Substitutions in an antibody Fv directed at a DUF4160 domain-containing protein

The target is a DUF4160 domain-containing protein from Burkholderiaceae: MPTLLRILGYRVQIFTNDHSPPHVHVEKTSGPSCVFELNCPRGPLRLRTVKGRMSDRTIARLAELIEPEIERLCREWRTIHG

The starting Fv, numbered sequentially along each chain, is: VH: QVQLQESGPGLVKPSETLSLTCTVSGFSVSGAWWHWVRQAPGKGLEWLGVITLSGNTDYNTPFTSRLTISVDTSKNQFSLKLSSVTAADTAVYYCARLKEATLEHWGQGTLVTVSS VL: EIVLTQSPDFQSVTPKEKVTITCRASQSVGTSLHWYQQKPDQSPKLLIKHASTLQSGIPSRFSGSGSGTDFTLTINSLEAEDAATYYCQQFYSYPVTFGQGTKLEIK

Co-folded model of the target and the binder:
Amino acid sequence: MPTLLRILGYRVQIFTNDHSPPHVHVEKTSGPSCVFELNCPRGPLRLRTVKGRMSDRTIARLAELIEPEIERLCREWRTIHG
Amino acid sequence: QVQLQESGPGLVKPSETLSLTCTVSGFSVSGAWWHWVRQAPGKGLEWLGVITLSGNTDYNTPFTSRLTISVDTSKNQFSLKLSSVTAADTAVYYCARLKEATLEHWGQGTLVTVSS
Amino acid sequence: EIVLTQSPDFQSVTPKEKVTITCRASQSVGTSLHWYQQKPDQSPKLLIKHASTLQSGIPSRFSGSGSGTDFTLTINSLEAEDAATYYCQQFYSYPVTFGQGTKLEIK
């Protein structure tokens, strides 16, 4: 999957096999992952799932850094799935 | 209506760089994800790579060191460069547009022969 | 990487017969499996998307079914113009992969 953002060592990606509602996958190589719903076009982000050991502090920091990118990520989502 | 047209040299010498352009008509090159796919004579389809709206790329593993996909918004084009070519790179090259998670629109294809 | 294996590789078929082409994925692709038709000297043409959805402008004699690892393309009454090579393609994960192709010829 193309990496759309890199934040705190995580890759932010949109999977081509995903379905609505619009969301992003946040992953590390050999590490924990989570999924945020985008609530297009402007958010707010909503945590959907967490896999592995990811602290609430890390999740909050990821959300804070992804929030400014929601409109761009929503455009990417719409291009793939829309 | 969206139209895609591949262009570039039909003959490339071994060890040189294959360079192709896809001209997009009826749609902004900045509005989609763009793919390159190739087909060696008498063989099946092989995916090469993709470029996103934001210019992020993903390349098929055998090509990661030799392939560059880029966009020229001023000409409404995107392009492929494949370095260090051999006879194994002889193929028809297609550009394609991602829509609804499929490759719905394809160019007509252009044959590139790698030969001395 | 997800390998797609088509069957058969080649089939010679009488007009008006029912034709079935299968595609097996090496791991589950859900319904992210698509079918293309390619006639000689032409680009691939999307026939069926998402396993079973007929692409606009494609004759209703074409249909697709399956999910997970086993998929089928069916042509219910073959016409002469259907002589082509057919490819399945998965878009579940990168790299994007295609089946090896099934060539249909008319007797």

All structures and effects on binding described here are computed, and none has been measured.

Heavy-chain L53D, in CDR-H2, is predicted to diminish binding sharply relative to the starting design. The leucine rests against target R75, E76 and T79, and its backbone hydrogen-bonds to E76. With aspartate, no reliable complex emerges, plausibly because nonpolar surface gives way to a negative charge beside E76.

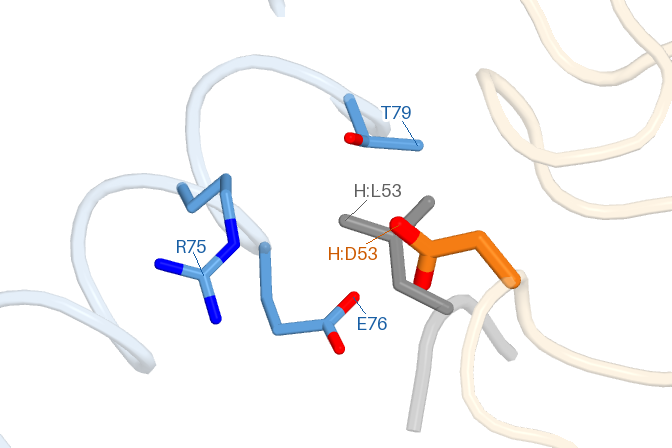
Heavy-chain L53D beside target R75, E76 and T79, with the old side chain gray, the new one orange and target residues blue. Each close-up shows one of several predicted models, with close polar atoms joined by dashes; the discussion ignores those that don't recur across predictions.

Heavy-chain A32S, in CDR-H1, scores about level with the starting design, which remains the incumbent. Both alanine and serine only graze target T79, so the added hydroxyl appears to find little use.

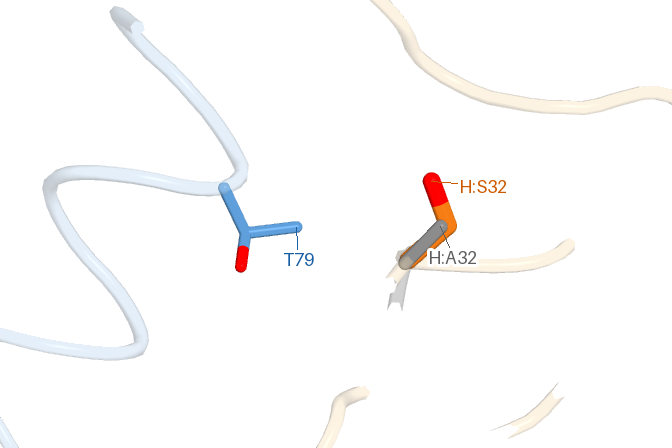
Heavy-chain A32S near target T79.

Heavy-chain A101L, in CDR-H3, outperforms the incumbent in silico and is carried forward. Leucine keeps the alanine's main-chain hydrogen bond with target I80 and adds packing against T16, I80 and H81. The extra buried surface probably outweighs a lost contact between heavy-chain W33 and target T79.

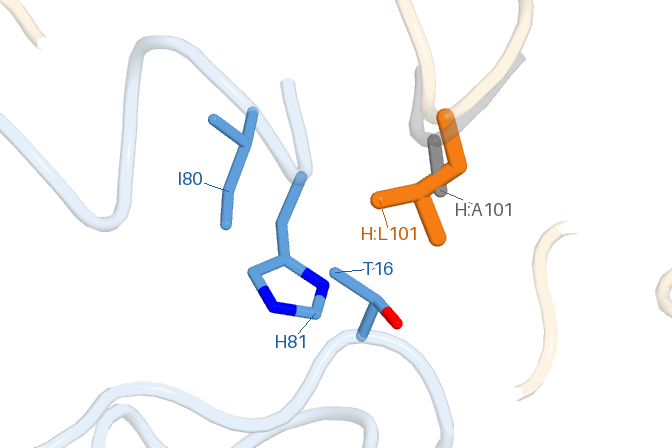
Heavy-chain A101L with target T16, I80 and H81.

Heavy-chain L53H is disfavored by the calculation. Histidine still lies against target R75 and E76, but it loses T79 and bonds to E76 through its side chain instead of its backbone. Neighboring contacts shift too, with heavy-chain S54 losing its backbone bond to E76. A polar ring seems to fit this helix surface less well than leucine.

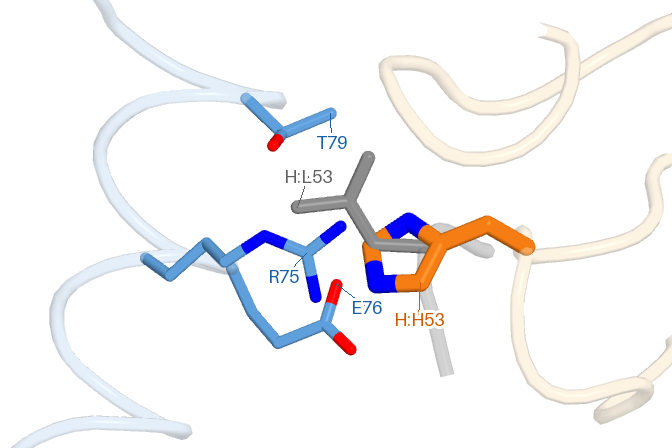
Heavy-chain L53H with target R75, E76 and T79.

Heavy-chain S54D+E100N+E104Q is expected to enhance affinity and becomes the incumbent. In CDR-H2, D54 exchanges the serine's side-chain hydrogen bonds to target R72 and E76 for a salt bridge with R72, keeping its backbone bond to E76 despite their like charges. In CDR-H3, N100 forms a main-chain hydrogen bond with target I80, which E100 scarcely reaches, while position 104 makes no lasting contact in either form. Heavy-chain N56 loses its bond to target T3 and its packing on L4. The new interactions may explain the gain, but no single substitution can be credited.

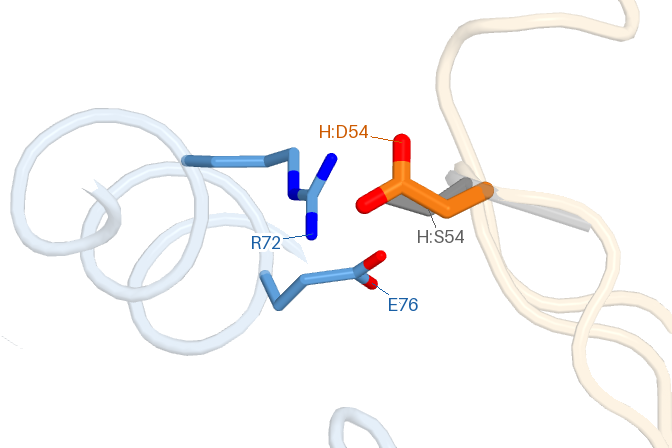
Heavy-chain S54D with target R72 and E76.

Heavy-chain K99Y, in CDR-H3, leaves predicted binding essentially unchanged and is not kept. Lysine brushes target I80, whereas tyrosine lies against the terminal G82, a contact that apparently adds little.

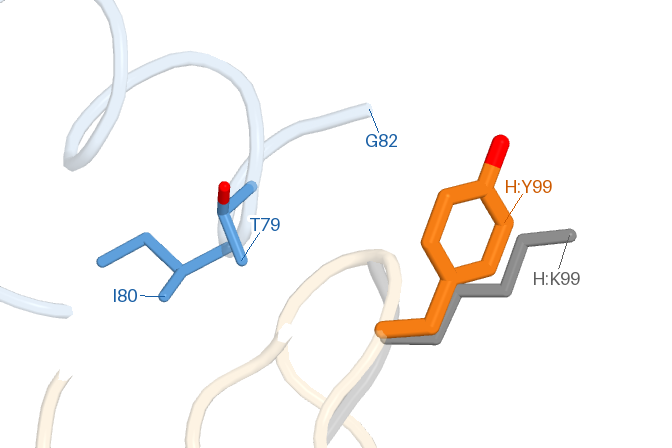
Heavy-chain K99Y with target T79, I80 and G82.

The variant combining heavy-chain L53R+N100L with light-chain Y92L, in CDR-L3, scores far below the incumbent. The original residues engage target R75, E76 and T79 (L53), I80 (N100) and N17 (Y92), and the variant cannot be placed with confidence. Arginine may be repelled by target R75, although the three effects cannot be separated.

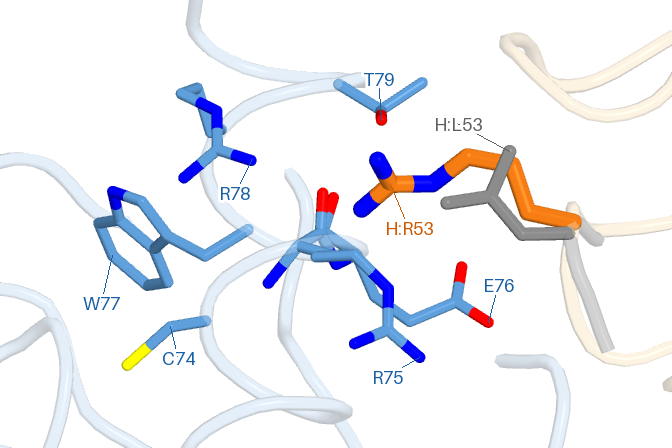
Heavy-chain L53R, superimposed on the earlier design's pose, with target residues C74 through T79.

Heavy-chain W33H, in CDR-H1, is expected to reduce affinity greatly. Tryptophan packs against target P2 and I80 while hydrogen-bonding to E76, and histidine yields no dependable binding mode. The smaller ring probably cannot bridge the target's N-terminus and helix.

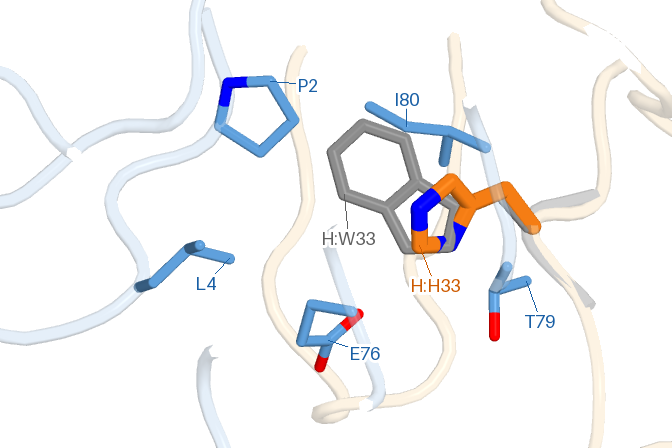
Heavy-chain W33H, overlaid on the earlier design's pose, with target P2, L4, E76, T79 and I80.

Heavy-chain A32S+N56V with light-chain F91L underperforms in silico. In CDR-H2, V56 only skims the target where asparagine packs against T3. In CDR-L3, L91 keeps the backbone bond to target T16 but loses the ring's packing there. Since A32S alone is neutral in the starting design, these two losses are the likelier causes.

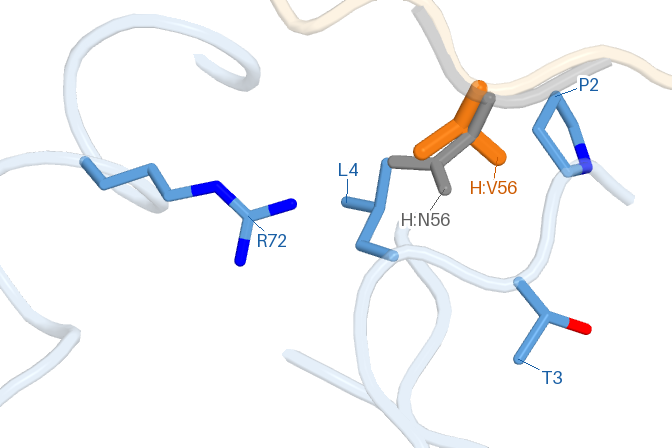
Heavy-chain N56V with target P2, T3, L4 and R72.

Light-chain V96P, in CDR-L3, is predicted to boost binding and joins the incumbent. Neither residue makes persistent contact with the target, so direct contacts do not explain the gain. Heavy-chain W33 does acquire packing against target L4 and E76, suggesting that proline may shape the loop and help seat nearby residues.

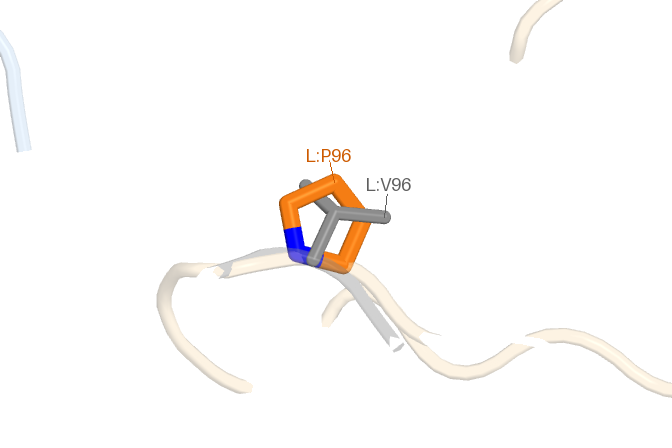
Light-chain V96P, with no target residue near enough to draw.

The calculation strongly disfavors heavy-chain L98R with light-chain F91Y+Y92I. In the incumbent, L98 of CDR-H3 meets target I80, and the two light-chain rings cover target T16 and N17. No credible complex is obtained for the variant. A charge beside nonpolar I80 is one possible cause, but the light-chain changes may also contribute.

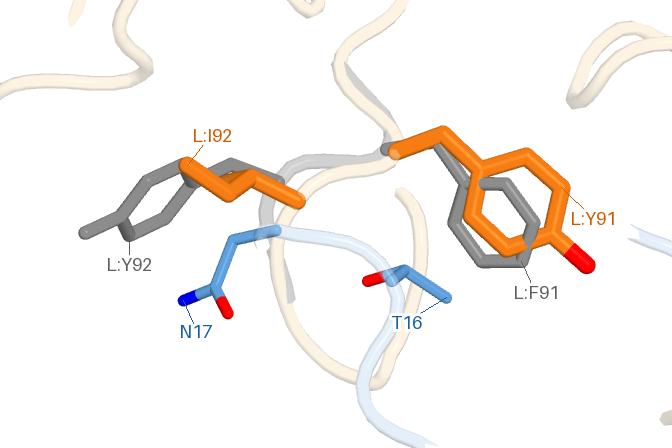
Light-chain F91Y+Y92I, superimposed on the earlier design's pose, with target T16 and N17.

Heavy-chain W33F scores far below the incumbent. Tryptophan now contacts target P2, L4, E76 and I80, whereas the phenylalanine variant has no well-defined placement. Phenylalanine is smaller and cannot donate the hydrogen bond to E76. Together with W33H, this suggests that the site needs the full indole, and that aromaticity alone is insufficient.

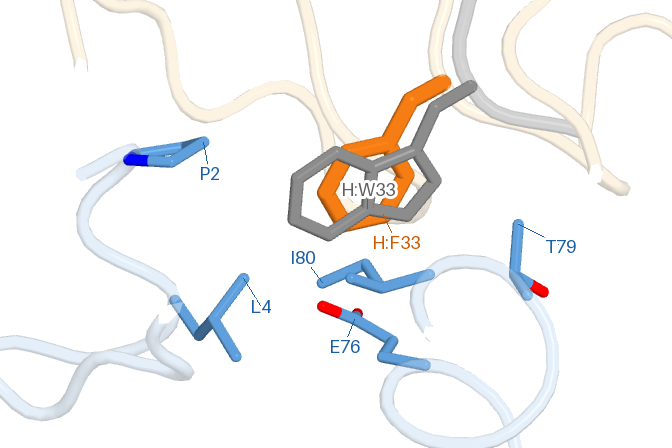
Heavy-chain W33F with target P2, L4, E76, T79 and I80.

Heavy-chain L53K is expected to reduce affinity. Although lysine could in principle pair with target E76, it hardly reaches that residue and gives up the leucine's packing on R75 and T79. New hydrogen bonds from heavy-chain N56 and N100 to the target backbone evidently do not compensate. With both charges disfavored, position 53 seems to depend on nonpolar fit.

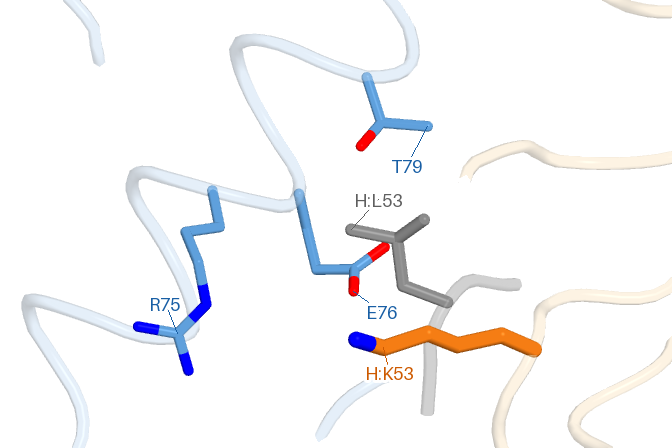
Heavy-chain L53K with target R75, E76 and T79.

Heavy-chain T52G, in CDR-H2, underperforms severely in silico. Threonine sits against target P2 and L4, and without it the complex is no longer reliably modelled. Glycine removes that side chain and may also loosen the loop carrying L53 and D54.

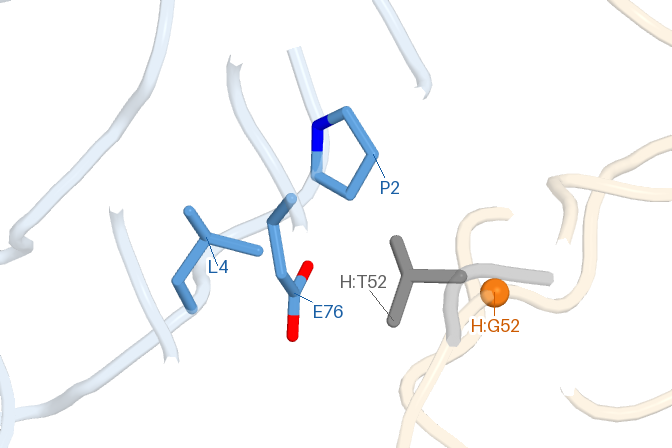
Heavy-chain T52G with target P2, L4 and E76.

Heavy-chain D54Y is neither favored nor disfavored by the calculation, so aspartate stays. Tyrosine forfeits the salt bridge to target R72 and the backbone bond to E76, but packs against both residues and removes the like-charge pairing with E76. Heavy-chain N56 also regains its bond to target T3. These effects appear to cancel.

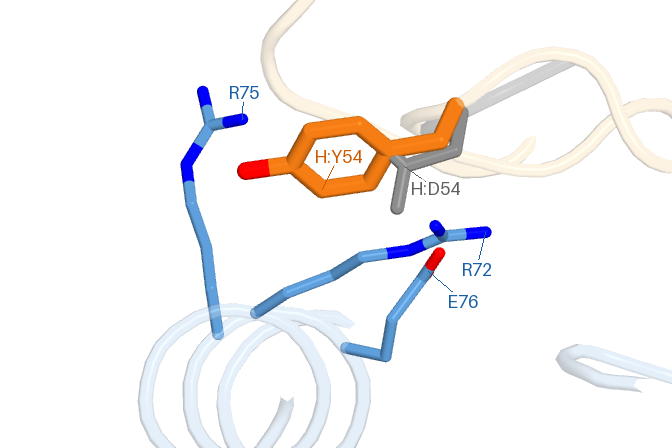
Heavy-chain D54Y with target R72, R75 and E76.

Heavy-chain N56Y is predicted to diminish binding greatly. In place of the asparagine's contact with target T3, tyrosine packs against L4 and R72 and hydrogen-bonds to the L4 backbone. Meanwhile, heavy-chain W33 loses packing on target L4 and E76, as does light-chain F91 on T16. The bulky ring may displace more valuable interactions, though the contacts do not fully explain so large a drop.

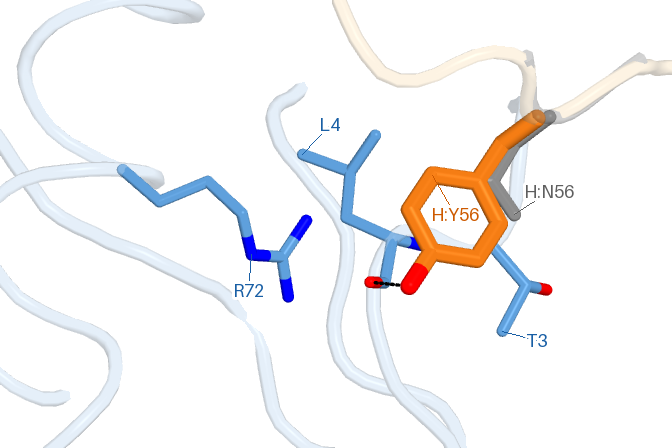
Heavy-chain N56Y with target T3, L4 and R72.

Heavy-chain W33F+D58I with light-chain F91T scores far below the incumbent and gives no trustworthy pose. D58, in CDR-H2, normally hydrogen-bonds to the backbone of target M1 and packs against M1 and P2, while F91 covers target T16. W33F alone is damaging enough to account for the result, so little can be inferred about the other two substitutions.

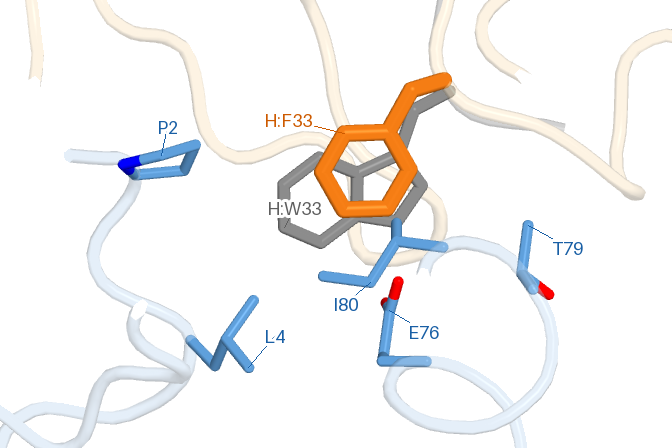
Heavy-chain W33F, overlaid on the earlier design's pose, with target P2, L4, E76, T79 and I80.

The best design carries heavy-chain S54D+E100N+A101L+E104Q and light-chain V96P. It far outperforms the starting Fv in silico, and its interface is predicted with confidence. Its sequence is: VH: QVQLQESGPGLVKPSETLSLTCTVSGFSVSGAWWHWVRQAPGKGLEWLGVITLDGNTDYNTPFTSRLTISVDTSKNQFSLKLSSVTAADTAVYYCARLKNLTLQHWGQGTLVTVSS VL: EIVLTQSPDFQSVTPKEKVTITCRASQSVGTSLHWYQQKPDQSPKLLIKHASTLQSGIPSRFSGSGSGTDFTLTINSLEAEDAATYYCQQFYSYPPTFGQGTKLEIK

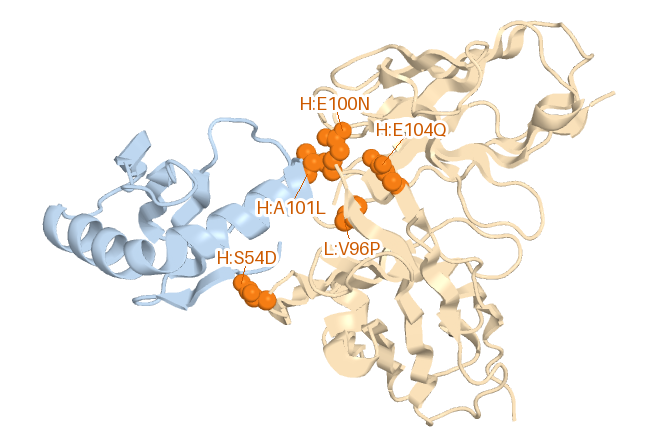
The final complex, with the target pale blue, the Fv pale orange and side chains that differ from the start as orange spheres.

Against this target, the predictions favor a binder that holds the N-terminal residues M1 to L4 together with the helical surface from R72 to H81. Heavy-chain W33 spans both, and neither smaller ring tried can replace it. In CDR-H2, they favor threonine at 52 against target P2 and L4, leucine at 53 against the helix, and a compact asparagine at 56, while position 54 accepts aspartate or tyrosine beside target R72. In CDR-H3, they favor leucine at 101 against target T16, I80 and H81, accompanied by main-chain bonds from positions 100 and 101 to I80. Proline at light-chain 96 appears to help indirectly.

The favored design also retains heavy-chain D58 at target M1, heavy-chain L98 at I80, and light-chain F91, Y92 and Y94 around T16 and N17, although none of these is varied alone. The predictions argue against charged or polar residues at heavy-chain 53, glycine at 52 and a bulky ring at 56, even where the replacement makes new contacts of its own.